Nanobody design against a ribbon-helix-helix protein

The target was a ribbon-helix-helix domain-containing protein from a Rhodospirillaceae bacterium: MTTLVNRNVVVDGRRTSMRLEPEMWEALEEVCRREDITVSEFCSIVDGIRGDGGLTAATRVCLLLYFRDVAQEKPRRTPRSATKILPAPASEMV

The starting binder was a nanobody (VHH) of 113 residues: DVQLVESGGGLVQPGGSLRLSCAASESIQGSGLIAWYRQGPGEQRELVAVIFDGTPTGYADSVKGRFTISRDNAKNMVYLLMSNLRPEDTAVYYCNRSIDSPWGQGTQVTVSS

This is the structural model for those sequences.
Amino acid sequence: MTTLVNRNVVVDGRRTSMRLEPEMWEALEEVCRREDITVSEFCSIVDGIRGDGGLTAATRVCLLLYFRDVAQEKPRRTPRSATKILPAPASEMV
Amino acid sequence: DVQLVESGGGLVQPGGSLRLSCAASESIQGSGLIAWYRQGPGEQRELVAVIFDGTPTGYADSVKGRFTISRDNAKNMVYLLMSNLRPEDTAVYYCNRSIDSPWGQGTQVTVSS
């Protein structure tokens, strides 16, 4: 399903738009949080390295490569239940 | 605040090489993006190369195949190896993490015969 969401972004002081899947917008926002940069900054970086491709396509590739690198750096920790749901022990909290 | 200090610039002839260094004042382990930018006379600052923590890397078309960005997390260093330099590469080169971070002094690269 290619339901695309259109949003305006600023790239190098120019307003433009991108159409990305909602999951890709979420990924872009997560990269921005991790890197402590704005969406505008991320898009400007992608624009500077995209070469022949369009900004939107280059953004998807950059997001894919980014999270592949993150996955290699931080091994999957816990197929075994991210955690058990523990109620706070009342006796320890008192 | 991590401070980034650029060095390694100089005067070089066309076709020459230089290695620029970006030193971080504290550990950048686990940090994400570091990028090199340059600003030529009377021009806007432009992105040259980017490295996320390790890989991937990206390059502006104007430098692709001639420049290589690399990272040494043990030394808190990012490098830009510039080869086959051209007069158009003359600029002040900066490294930075985000637009909210202060820009350093930069390092001047001059390519001239």

The site on the target was mostly helical. Helices supplied R34, E35, E41, F42, I45, G48, I49, C62, L65, Y66 and D69, and loops added D12, D36, I37, G51, D52 and E73. Residues were numbered sequentially along each chain, without an antibody numbering scheme.

All structures and effects on binding came from computation, and none was measured in a laboratory. Each step made one edit to the baseline, meaning the best design so far. The first baseline was the starting nanobody, which could not be placed reliably on the target.

Step 1 was G32K in CDR1, and predicted binding improved relative to the baseline. The nanobody now took up a defined position, with the backbone of K32 hydrogen-bonded to target E35. Glycine could also have made a backbone bond, so the contact alone did not explain the gain, but a positive side chain plausibly suited the acidic surroundings. G32K was carried forward.

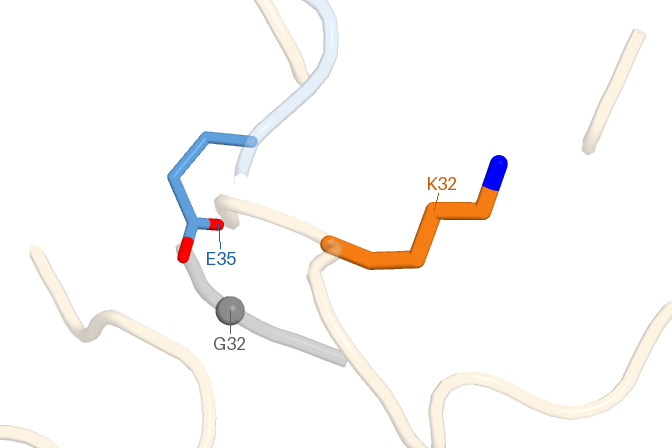
G32K beside target E35, with the old side chain in gray, the new one in orange and target residues in blue. Throughout, dashed lines are the polar contacts of just the one model drawn; the discussion ignores those that don't recur across predictions.

Step 2, I99V in CDR3, gave a variant expected to bind about as well as the baseline. I99 had no consistent contact with the target, while V99 rested against target E41. Binder K32 and L33 picked up target V70 and F42 respectively, and binder F52 traded target F42 for C62. Shortening the hydrophobic side chain seemed to rearrange contacts without net benefit, and I99 stayed.

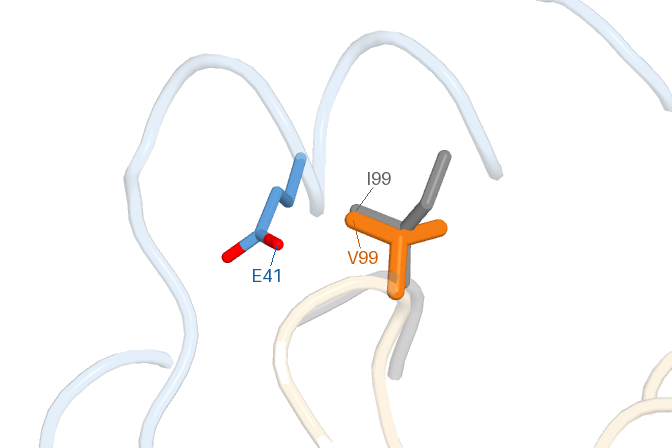
I99V near target E41, with the old binder laid onto the new pose.

In step 3, F52Y in CDR2 was predicted to bind far less tightly than the baseline. F52 had lain against target F42 and Y66, and with tyrosine the nanobody could no longer be positioned with confidence. The only addition was a hydroxyl, which probably fitted poorly in this hydrophobic spot, through either its bulk or its polarity. The edit was dropped.

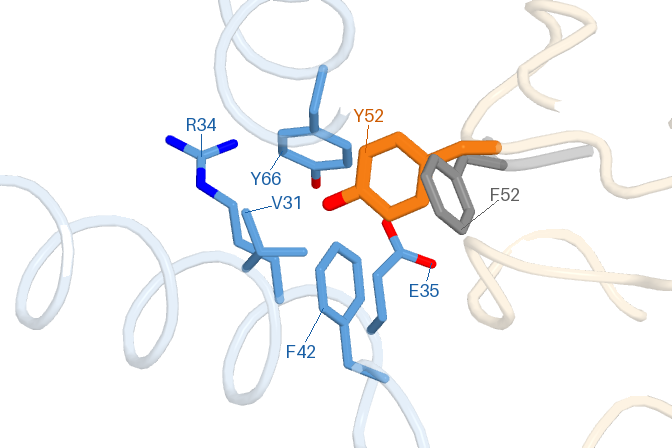
F52Y laid onto the earlier design's pose, among target V31, R34, E35, F42 and Y66.

With I99R in step 4, engagement with the target was predicted to intensify. Where the isoleucine in CDR3 had found no lasting partner, arginine formed a salt bridge with target D12. Since valine had made no difference here, the gain probably came from a positive charge on a side chain long enough to reach the aspartate. The baseline became G32K+I99R.

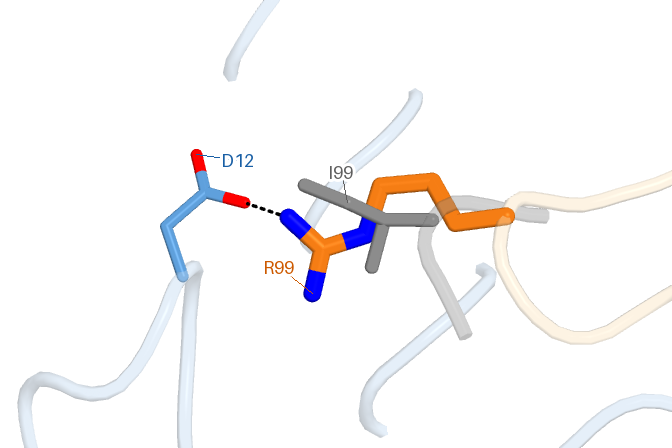
I99R shown with target D12.

Step 5 was F52L, and predicted binding weakened sharply relative to the baseline. The phenyl ring in CDR2 had been in contact with target F42, L65 and Y66, whereas the leucine variant had no dependable placement. Hydrophobicity alone appeared insufficient, perhaps because a smaller, branched side chain could not replace a flat ring among aromatic neighbours. F52 was retained.

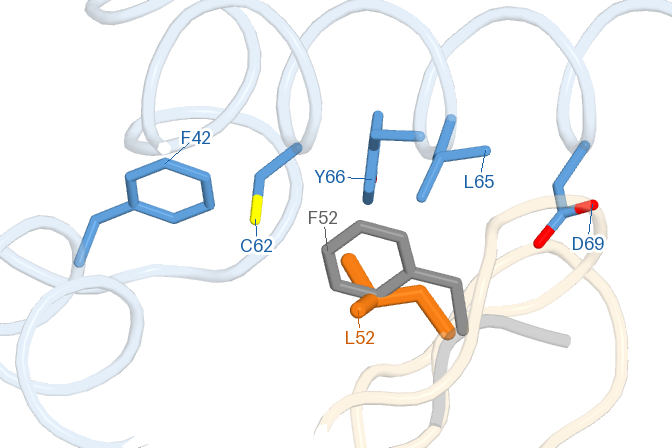
F52L laid onto the earlier design's pose, with target F42, C62, L65, Y66 and D69.

Step 6, Y59G in CDR2, gave a variant expected to bind much less avidly than the baseline. Y59 had only brushed target G48 and I49, yet without it no convincing complex emerged. Such light contact did not account for so large a loss. The tyrosine may have supported the nanobody's own structure, or glycine may have loosened the backbone. The edit was discarded.

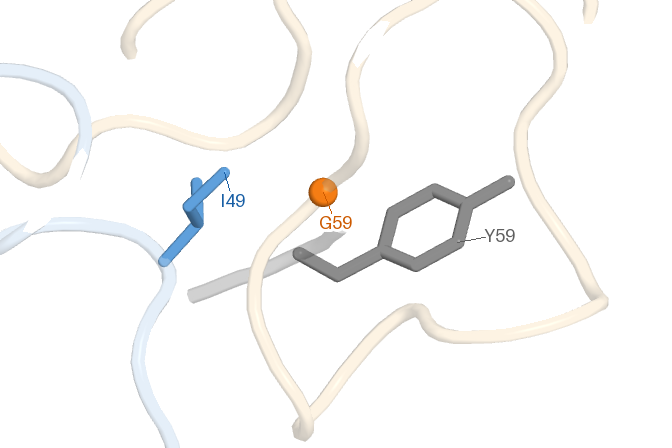
Y59G shown with target I49.

In step 7, F52M was predicted to bind less tightly than the baseline. Methionine kept the contact with target Y66 but lost F42 and L65, and the nanobody shifted on the target. Its flexible chain could apparently stand in for only part of the ring. Together with tyrosine and leucine, this suggested a need for a side chain both aromatic and nonpolar, and F52 stayed.

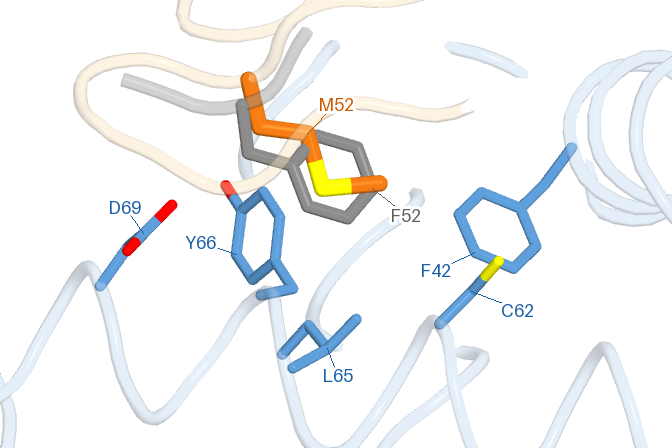
F52M among target F42, C62, L65, Y66 and D69.

With T55E in step 8, modelled engagement faded. T55, in CDR2, had made only glancing contact with target D69. Glutamate put a negative charge close to that aspartate, and the binding position moved. Repulsion between the carboxylates was the probable cause, and the edit was not kept.

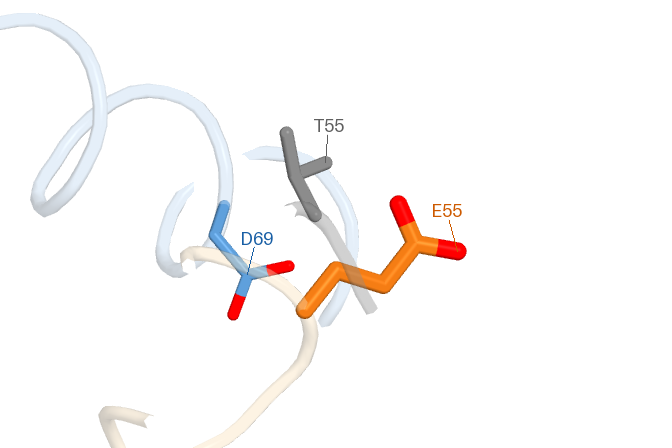
T55E beside target D69.

Step 9 was G58V in CDR2, and predicted binding fell far below that of the baseline. G58 had just grazed target I49, and the valine variant could not be placed reliably. There may have been no room for a branched side chain, or the backbone may have needed glycine's freedom, and the contacts did not settle which. G58 remained.

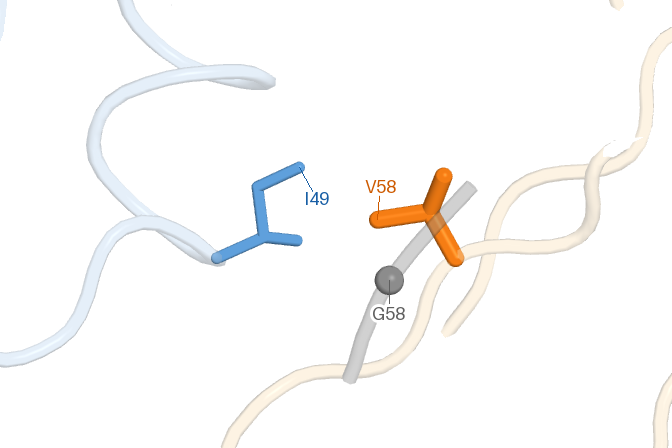
G58V beside target I49.

Step 10, P56L in CDR2, gave a variant expected to bind far more avidly than the baseline. Proline had made no stable contact, while leucine settled against target L65 and Y66. This presumably extended the hydrophobic interface around binder F52. Elsewhere, binder K32 gained contact with target D36, and the backbone of binder D53 hydrogen-bonded to target E35, although these acidic side chains also came close together. The baseline became G32K+P56L+I99R.

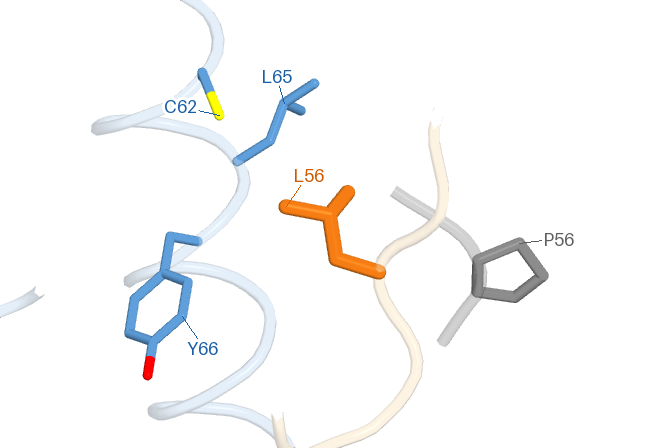
P56L with target C62, L65 and Y66, the old binder laid onto the new pose.

In step 11, L56V was predicted to bind about as tightly as the baseline. Valine kept the contact with target L65 and met D69 in place of Y66. The position seemed to accept either aliphatic side chain, possibly because both reached L65 where proline had not. With nothing gained, L56 stayed.

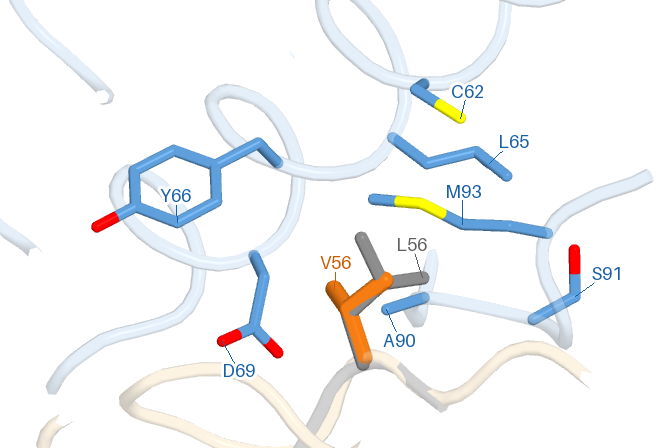
L56V among target C62, L65, Y66, D69, A90, S91 and M93.

With K32Y in step 12, predicted engagement dropped steeply. The lysine in CDR1 had lain along target E35 and D36, whereas tyrosine scarcely reached E35. Glycine and tyrosine, both neutral, had now each fared worse than lysine, which supported the inference that this acidic patch favored a flexible, positive side chain. K32 was retained.

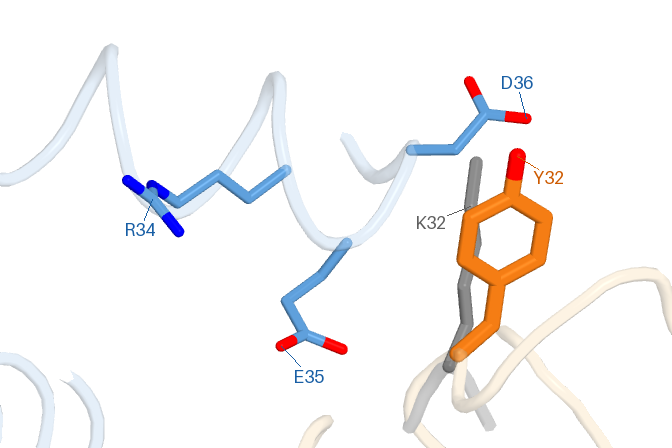
K32Y near target R34, E35 and D36.

Step 13 was D53S in CDR2, and predicted binding improved on the baseline. D53 had bonded to target E35 through its backbone while holding a negative charge near target E35 and E73. Serine kept the backbone bond, removed the charge and added a side-chain hydrogen bond to E35. Binder D100 also stopped resting against target E41. Reduced repulsion and the new bond may both have helped, and D53S joined the baseline.

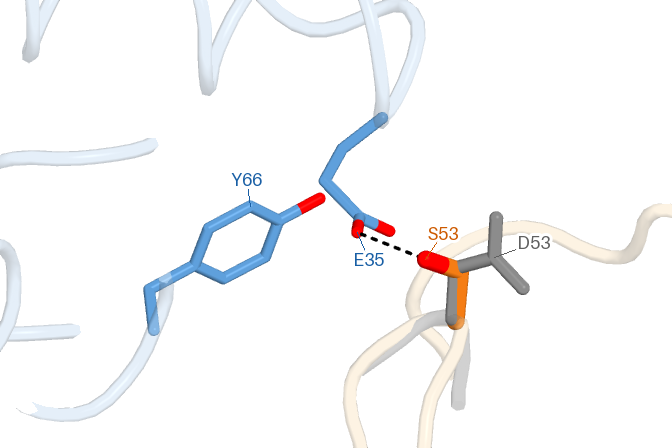
D53S with target E35 and Y66, the old binder laid onto the new pose.

Step 14, S53N, gave a variant predicted to bind less avidly than the baseline. Asparagine preserved the backbone hydrogen bond to target E35 but lost the side-chain one. Because it too was neutral, the result suggested that serine's small hydroxyl contributed something beyond removing aspartate's charge. S53 stayed.

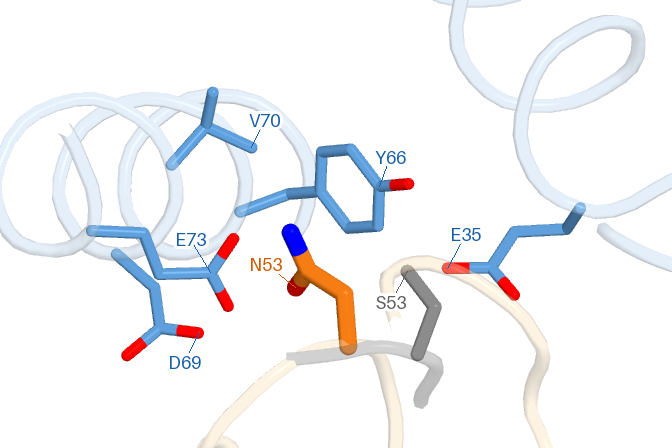
S53N among target E35, Y66, D69, V70 and E73.

In step 15, S98R in CDR3 was predicted to bind about as tightly as the baseline. Serine had touched and hydrogen-bonded to target E41. Arginine instead formed a salt bridge with target D36, bonded to its backbone and lay against I37 and E41. The backbones of binder L56 and R99 gained bonds to target D69 and E41 respectively, and binder D100 no longer sat close to E41. R99 also came to lean on target E41 in place of D12. The gains and losses apparently cancelled, and the edit was not kept.

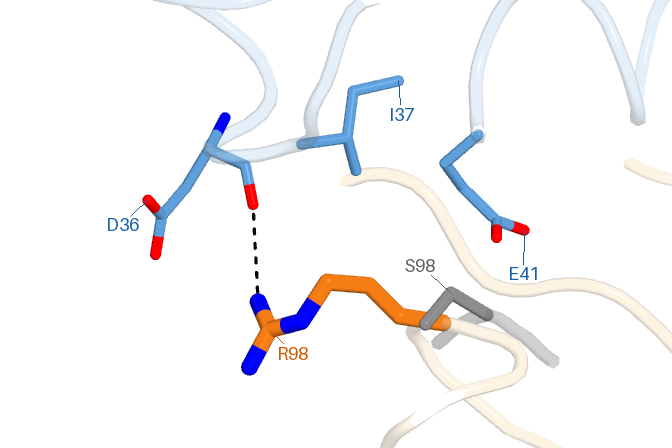
S98R with target D36, I37 and E41.

With G54R in step 16, modelled engagement remained steady. The glycine in CDR2 had only skimmed target D69 and E73. Arginine lay against both, making a salt bridge with D69 and a hydrogen bond to its backbone. Binder F52 and K64 gained contacts with target M93 and V94 respectively, but binder K32 lost target D36 and binder V50 lost target I49. Those losses may have offset the new charge pair, and G54 stayed.

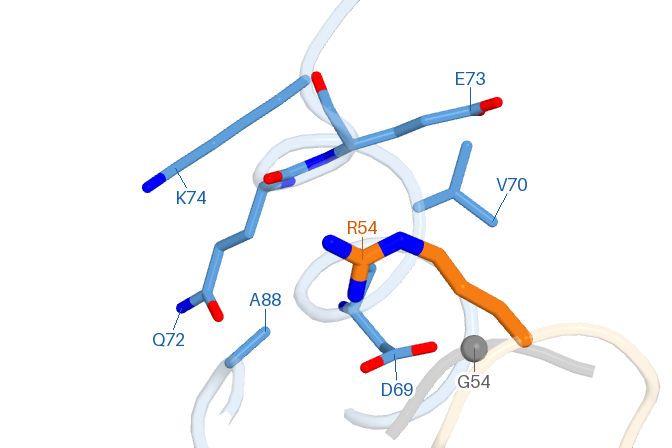
G54R among target D69, V70, Q72, E73, K74 and A88.

The best design overall was G32K+D53S+P56L+I99R, which had a confidently modelled interface and was predicted to bind far better than the start: DVQLVESGGGLVQPGGSLRLSCAASESIQGSKLIAWYRQGPGEQRELVAVIFSGTLTGYADSVKGRFTISRDNAKNMVYLLMSNLRPEDTAVYYCNRSRDSPWGQGTQVTVSS

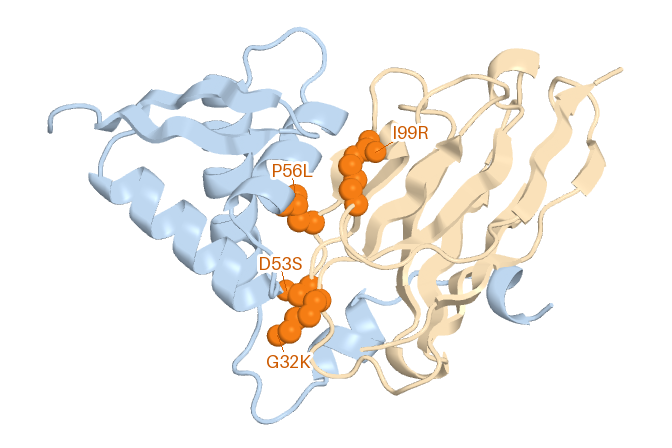
The whole final complex, with the target in pale blue, the binder in pale orange and the side chains that differ from the start as orange spheres.

For this target, the predictions favored a hydrophobic centre with positive or neutral polar residues around it. In the final model, binder F52 met target E35, F42, C62 and Y66, and binder L56 met target L65, Y66 and D69. Position 52 did best with phenylalanine, while 56 accepted leucine or valine. Binder L33, L47 and V50 covered the area around target I45, though they were never varied. On the acidic rim, the predictions favored lysine at binder position 32 beside target E35 and D36, serine at 53 bonding to target E35, and arginine at 99 reaching target D12.

The predictions disfavored acidic side chains at binder positions 53 and 55, tyrosine or glycine at 32, and tyrosine, leucine or methionine at 52. They also favored leaving binder G58 and Y59 alone despite their light contacts. Positive charge did not help everywhere, since arginine at 54 or 98 formed a salt bridge with no predicted gain in binding.